Interviewer: What is the target?

Designer: It is a DUF3052 domain-containing protein from Corynebacterium, possibly just one domain of it.

Interviewer: And the site?

Designer: It is a largely acidic surface, made mostly of loops, with a tryptophan among the carboxylates. Every structure and outcome here is computed rather than measured, with each substitution judged by how favorable its predicted interface looks.

Interviewer: The target sequence is: MSATGVDAYASRLGVRPGDVVQEIGWDEDADSALSEAVEDAIGAELLDEDADEPSDTILLWFREGDGDLVDDLVDVSRGLTAGGRIWLLTPGAGSPGVVPPSEIAESAQLAGLTQTKADRFGAWQGSCLTPRSR

The starting design, a helical minibinder of 68 residues, is: QSAAEEKKRRRALRSILYDFLREAERRGRPLTPEEIREFLELKRRRGASPEVLAEAAEAILEYMRRRQ

In silico complex, binder last:
């Protein structure tokens, strides 16, 4: 069976069993099916904002109005393991709080990150950001 | 209330308090009462329940009191 939609979320995010995944910026409008799919795939609960363990993936939910995207990206980047990544999750078109793609790209650059991948997760747009390297 | 709903409520409260503290850090000063109201209104619009908002407001006020 080809996994599209929700049942493919974990593979499209690139999370694997044993990964440490942190979730930051969660709020009531977030897609709980995405969070649950990740937990199922890694075999553990997501770390919340209080955790200070290095994470292989950080899920960062961000909407226009959540503050300064550059500051948030810099802050969460400090929590990555070597080779770790941020999945920035912003509202898709038609949902409140859309963040323009040009703003995402500019903010990532200012935070020392490179976008390596883009994907859509239901009503949310995902941008995979990694620390800049060649 | 079910255990799953209680877990979600606690998650929501923790997220609000985390966001509040980060906002104060970002500004380099305490939020004003008007800014606190605007912050909580944003959380209400995103779906926070009245119960969660009331608890968040109480925690924020206690935090502000201790800092005074």
């Amino acid at each position: 069976m080809s996994a599209t939609g929700v049942d493919a979320y974990a593979s499209r995010l690139g999370v694997r069993p044993g990964d440490v995944v942190q979730e930051i910026g969660w709020d009531e409008d977030a897609d709980s099916a995405l969070s649950e799919a990740v937990e199922d795939a890694i075999g553990a609960e997501l770390l919340d904002e209080d955790a200070d363990e290095p994470s292989d993936t950080i899920l960062l939910w961000f909407r226009e109005g959540d503050g300064d995207l550059v500051d948030d990206l810099v802050d969460v980047s400090r929590g990555l393991t070597a080779g770790g990544r941020i999945w920035l999750l912003t509202p898709g078109a038609g949902s409140p709080g859309v963040v323009p793609p040009s703003e995402i790209a500019e903010s990532a650059q200012l935070a020392g990150l490179t976008q390596t991948k883009a994907d859509r997760f239901g009503a949310w747009q995902g941008s995979c950001l990694t620390p800049r390297s060649r | 209330q079910s255990a799953a709903e209680e877990k979600k409520r606690r998650r929501a409260l923790r997220s609000i308090l985390y966001d509040f503290l980060r906002e104060a850090e970002r500004r380099g000063r305490p939020l004003t009462p008007e800014e606190i109201r605007e912050f909580l209104e944003l959380k209400r619009r995103r779906g926070a329940s009245p119960e969660v908002l009331a608890e968040a407001a109480e925690a924020i006020l206690e935090y502000m009191r201790r800092r005074q």

Each step alters the baseline, the best binder so far. What about K8E/R14L/R46Y?

Designer: In the binder's first helix, K8 meets target W26 and E28, and R14 pairs with target D48 and D50. R46, in the second, forms salt bridges to target D27 and D66. Computed binding goes down, and the binder cannot be placed reliably. Losing three positive charges against an acidic surface probably hurts, though their effects are inseparable.

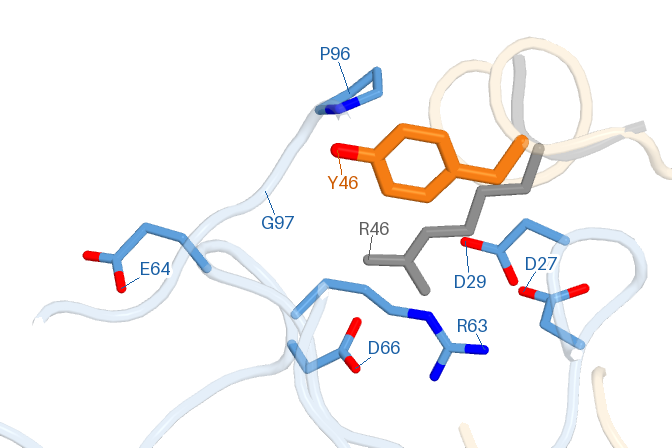
R46Y on the earlier pose near target D27, D29 and D66, with the old side chain gray, the new orange and target residues blue. Throughout, dashed lines are the polar contacts of just the one model drawn; the text goes by what most predictions agree on, which may be fewer bonds.

Interviewer: And R11E/K43L/R46Y?

Designer: Besides R46, this replaces first-helix R11, which bridges target E23 and E49 and rests on W26, and second-helix K43, which pairs with target D27. The variant comes out behind in the prediction, with no dependable pose. Salt bridge partners disappear, and the new glutamate would likely repel nearby acids.

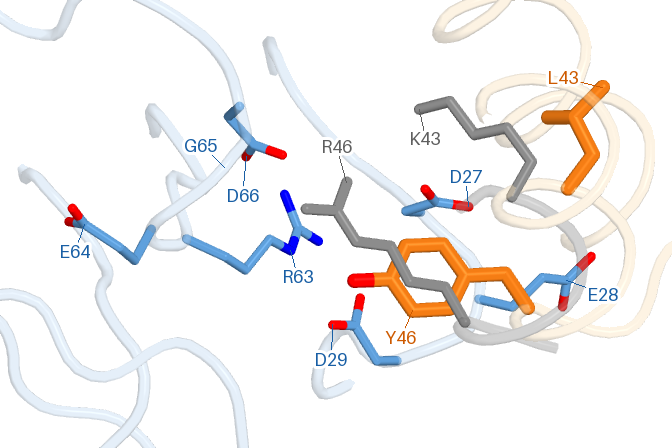
R46Y and K43L on the earlier pose, near target D27, D29 and D66.

Interviewer: What does E58R do?

Designer: E58, in the binder's third helix, has no lasting contact with the target. Computed binding is about unchanged. The arginine finds no partner either, suggesting that positive charge needs to be within reach of an acid to help.

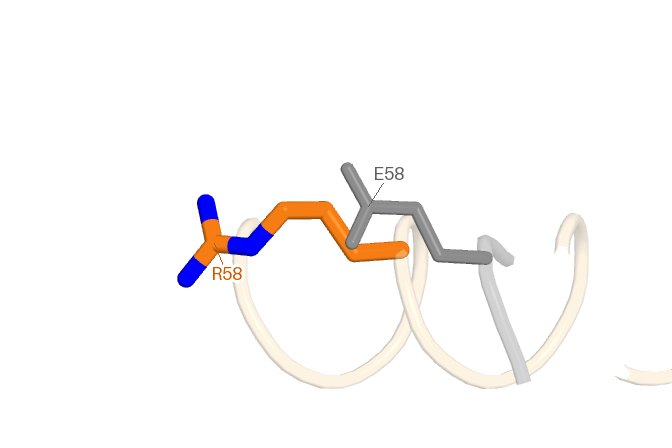
E58R, with no target residue close enough to draw.

Interviewer: How about L42M?

Designer: L42 is in the second helix and makes no consistent target contact. The variant comes out level in the prediction. Methionine makes none either, so trading these hydrophobic side chains seems to leave the interface alone.

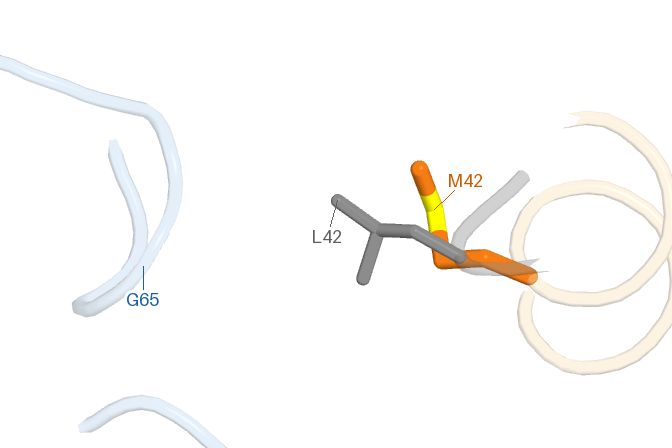
L42M near target G65.

Interviewer: And A12V?

Designer: A12, in the first helix, lies against target W26. With valine, the design is less likely to bind, by the model, and its placement becomes uncertain. The branched side chain may crowd the tryptophan, and valine also favors helices less than alanine does.

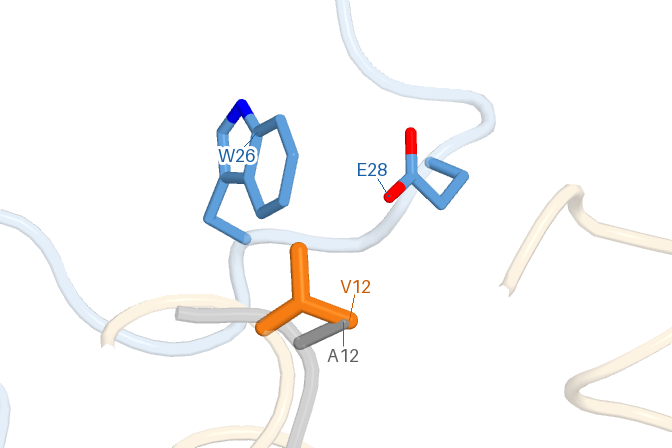
A12V beside target W26 and E28.

Interviewer: What happens with R11V alone?

Designer: This removes the arginine that links target E23 and E49 while leaning on W26. It underperforms in silico, and no trustworthy complex emerges. A short hydrocarbon apparently cannot replace a side chain offering both a long stem for the ring and a charged tip for the acids.

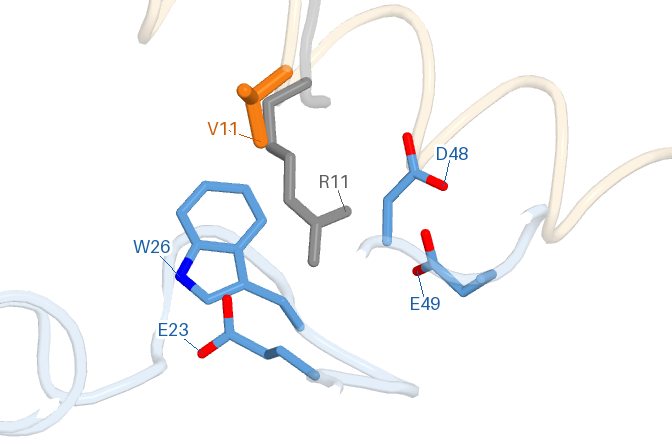
R11V near target E23, W26 and E49.

Interviewer: What about D19Q?

Designer: D19, in the first helix, sits close to target D27, placing two negative charges together. Computed binding goes up, and this becomes the baseline. Q19 hydrogen-bonds to the backbone of target W26. The neutral amide plausibly relieves repulsion while supplying a hydrogen bond donor.

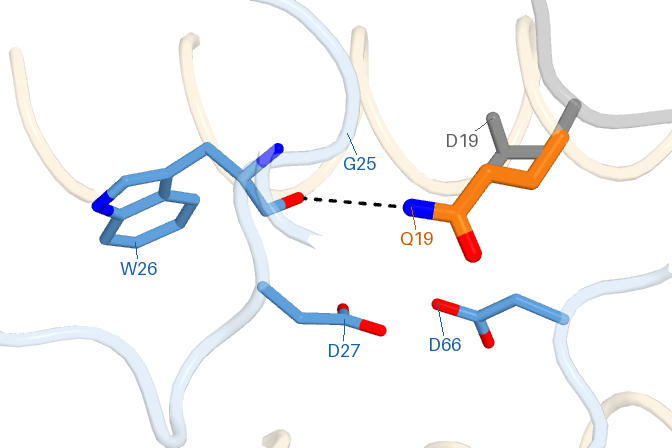
D19Q near target W26 and D27.

Interviewer: How does R14K/F39L/V52I fare?

Designer: R14 touches and pairs with target D48 and D50, while F39 and V52, in the second and third helices, have no regular target partners. The variant outperforms in silico, and all three substitutions carry forward. K14 keeps both salt bridges, and L39 and I52 stay off the interface. Binder S15 gains a hydrogen bond to target D27, while Q19 and R46 lose theirs to the target backbone. These mixed changes do not clearly explain the gain.

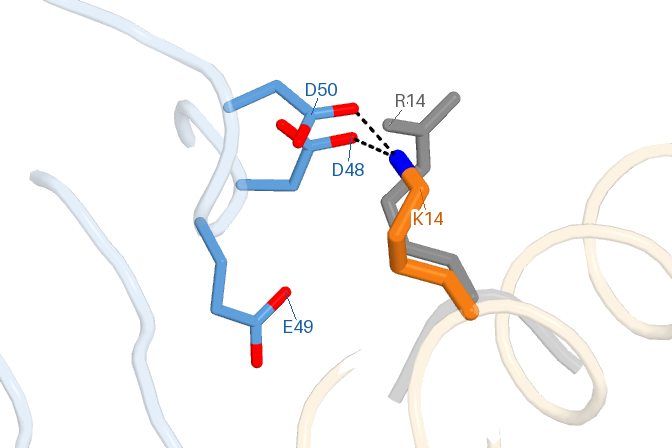
R14K beside target D48, E49 and D50.

Interviewer: And R11V/R22H on that baseline?

Designer: R11 now also hydrogen-bonds to the backbone of target E23. R22, farther along the first helix, pairs with target D72 and D75. The design is far less likely to bind, by the model, and lacks a credible pose. Histidine is shorter and mostly neutral, so both sets of salt bridges probably go. Since R11V already hurts alone, the cost of R22H is unknown.

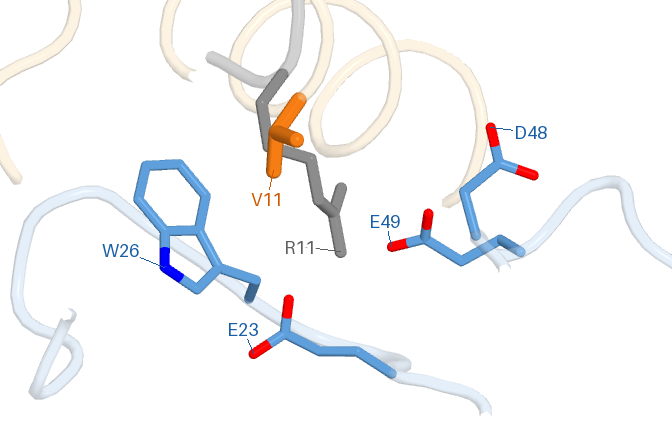
R11V near target E23, W26 and E49.

Interviewer: What about K7Y/R11L/A48R?

Designer: First-helix K7 pairs with target E39 and E45, R11 holds E23, E49 and W26, and the binder's loop residue A48 just grazes target E28. Computed binding drops sharply, leaving the arrangement unresolved. Tyrosine and leucine offer packing but no charge, and the added arginine apparently cannot compensate.

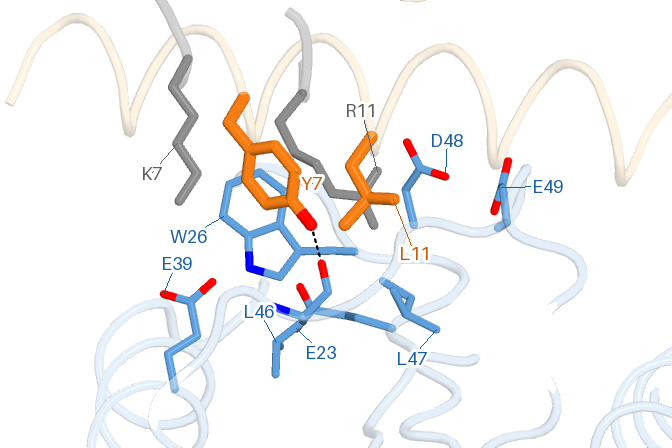
R11L and K7Y near target E23, W26, E39 and E49.

Interviewer: And K8T/R11T/K14A?

Designer: K8 only brushes target E28 in this baseline, R11 has the same partners, and K14 bridges target D48 and D50. The variant comes out far behind in the prediction, with no reliable docking. Three long, positive side chains become short and neutral, probably leaving those acids unpaired.

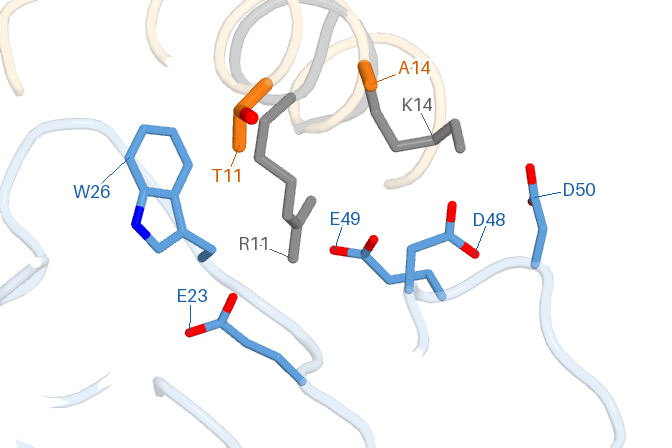
R11T and K14A near target E23, W26, D48, E49 and D50.

Interviewer: What does I16T/L42K do?

Designer: Neither I16, in the first helix, nor L42, in the second, keeps a contact with the target. The design is more likely to bind, by the model, and becomes the baseline. T16 stays out of contact, but K42 forms a salt bridge with target D66. Binder K7 and K14 gain packing and K43 loses some, while Q19 replaces S15 in hydrogen-bonding to target D27. The new bridge is a plausible reason, since methionine here changes little, but T16 may contribute.

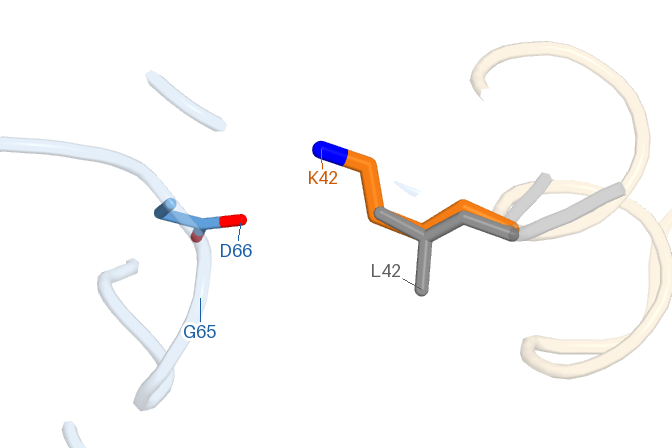
L42K beside target G65 and D66.

Interviewer: How about K14R/Q19T/R27K?

Designer: K14 pairs with target D48 and D50, Q19 hydrogen-bonds to target D27, and binder R27, in the first helix, has no stable partner. This underperforms badly in silico. R14 touches D48 without either salt bridge, and neither T19 nor K27 holds a contact. Binder R11 gains a hydrogen bond to target S35 but loses its E49 bridge and E23 backbone bond. The polar network seems disrupted at several points.

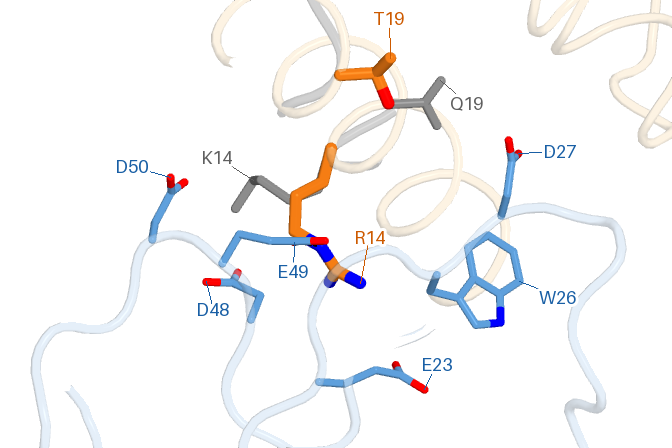
K14R and Q19T near target W26, D27, D48 and D50.

Interviewer: And K14R/K42R/K43L?

Designer: These lysines pair with target acids: K14 with D48 and D50, K42 with D66, and K43 with D27. Computed binding goes down. The binder adopts a different pose, with R14 bridging target D27 and E28, R42 bridging D48 and D50, and L43 without a partner. So many acids may allow alternative pairings, and salt bridges alone need not make a favorable fit.

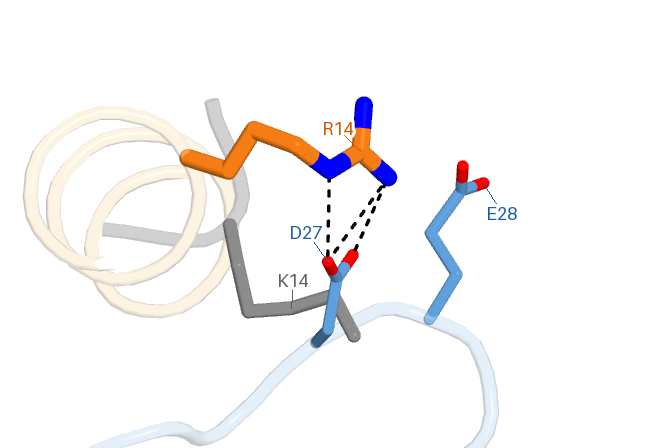
K14R near target D27 and E28, with the old binder laid onto the new pose.

Interviewer: What about R46H/A48Y?

Designer: R46 bridges target D27 and D66, bonds backbone to backbone with D29, and lies against R63 despite their like charges. Binder A48 rests on target E28. The design is much less likely to bind, by the model, and no convincing pose remains. Histidine probably cannot sustain the bridges, and tyrosine may crowd the loop; either could be responsible.

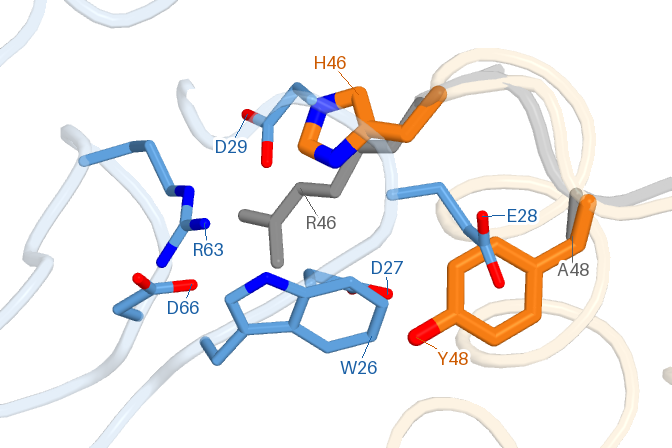
R46H and A48Y on the earlier pose, near target D27, E28, D29 and D66.

Interviewer: And K14R by itself?

Designer: K14 lies against target D48 and D50 and pairs with both. The variant comes out far behind in the prediction. R14 keeps both bridges, but no longer packs against D50, and binder R11 again loses its E49 bridge and E23 backbone bond. Arginine's broader tip may disturb R11, one helical turn away. This suggests R14K contributed to the earlier gain, although the surrounding sequence differs.

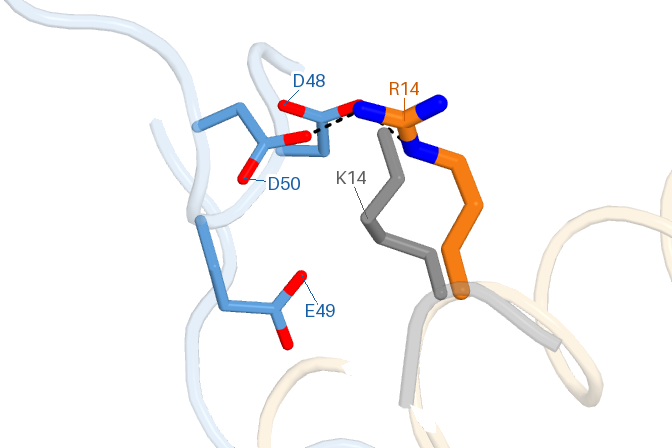
K14R beside target D48, E49 and D50.

Interviewer: Which design is best overall?

Designer: It carries R14K/I16T/D19Q/F39L/L42K/V52I. It comes out far ahead of the start in the prediction, and its interface is modelled with confidence. Its sequence is: QSAAEEKKRRRALKSTLYQFLREAERRGRPLTPEEIRELLEKKRRRGASPEILAEAAEAILEYMRRRQ

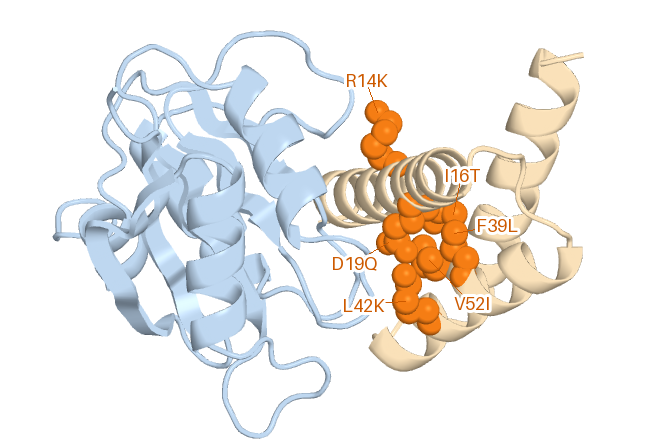
The final complex, with the target pale blue, the binder pale orange and side chains that differ from the start as orange spheres.

Interviewer: What does this target want from a binder?

Designer: The predictions favor positive side chains positioned to meet particular acids. On the first helix, that means arginine at 11 for target E23, E49 and W26, and lysine rather than arginine at 14 for target D48 and D50. They also favor small alanine at 12 against target W26, and neutral glutamine at 19 beside target D27.

Other contacts are supported only by combined substitutions or by the modelled structure. Binder K7 meets target E39 and E45, binder R22 meets D72 and D75, and binder R26 also reaches D72. Binder K8 and S15 flank target W26, and Y18 lies on target I24 and E49. From the second helix, K42, K43 and R46 hold target D27 and D66 between them.

The predictions argue against an acid at binder position 19, branching at 12, and short or neutral replacements for R11. Extra positive charge away from the interface, as at 58, brings no computed benefit.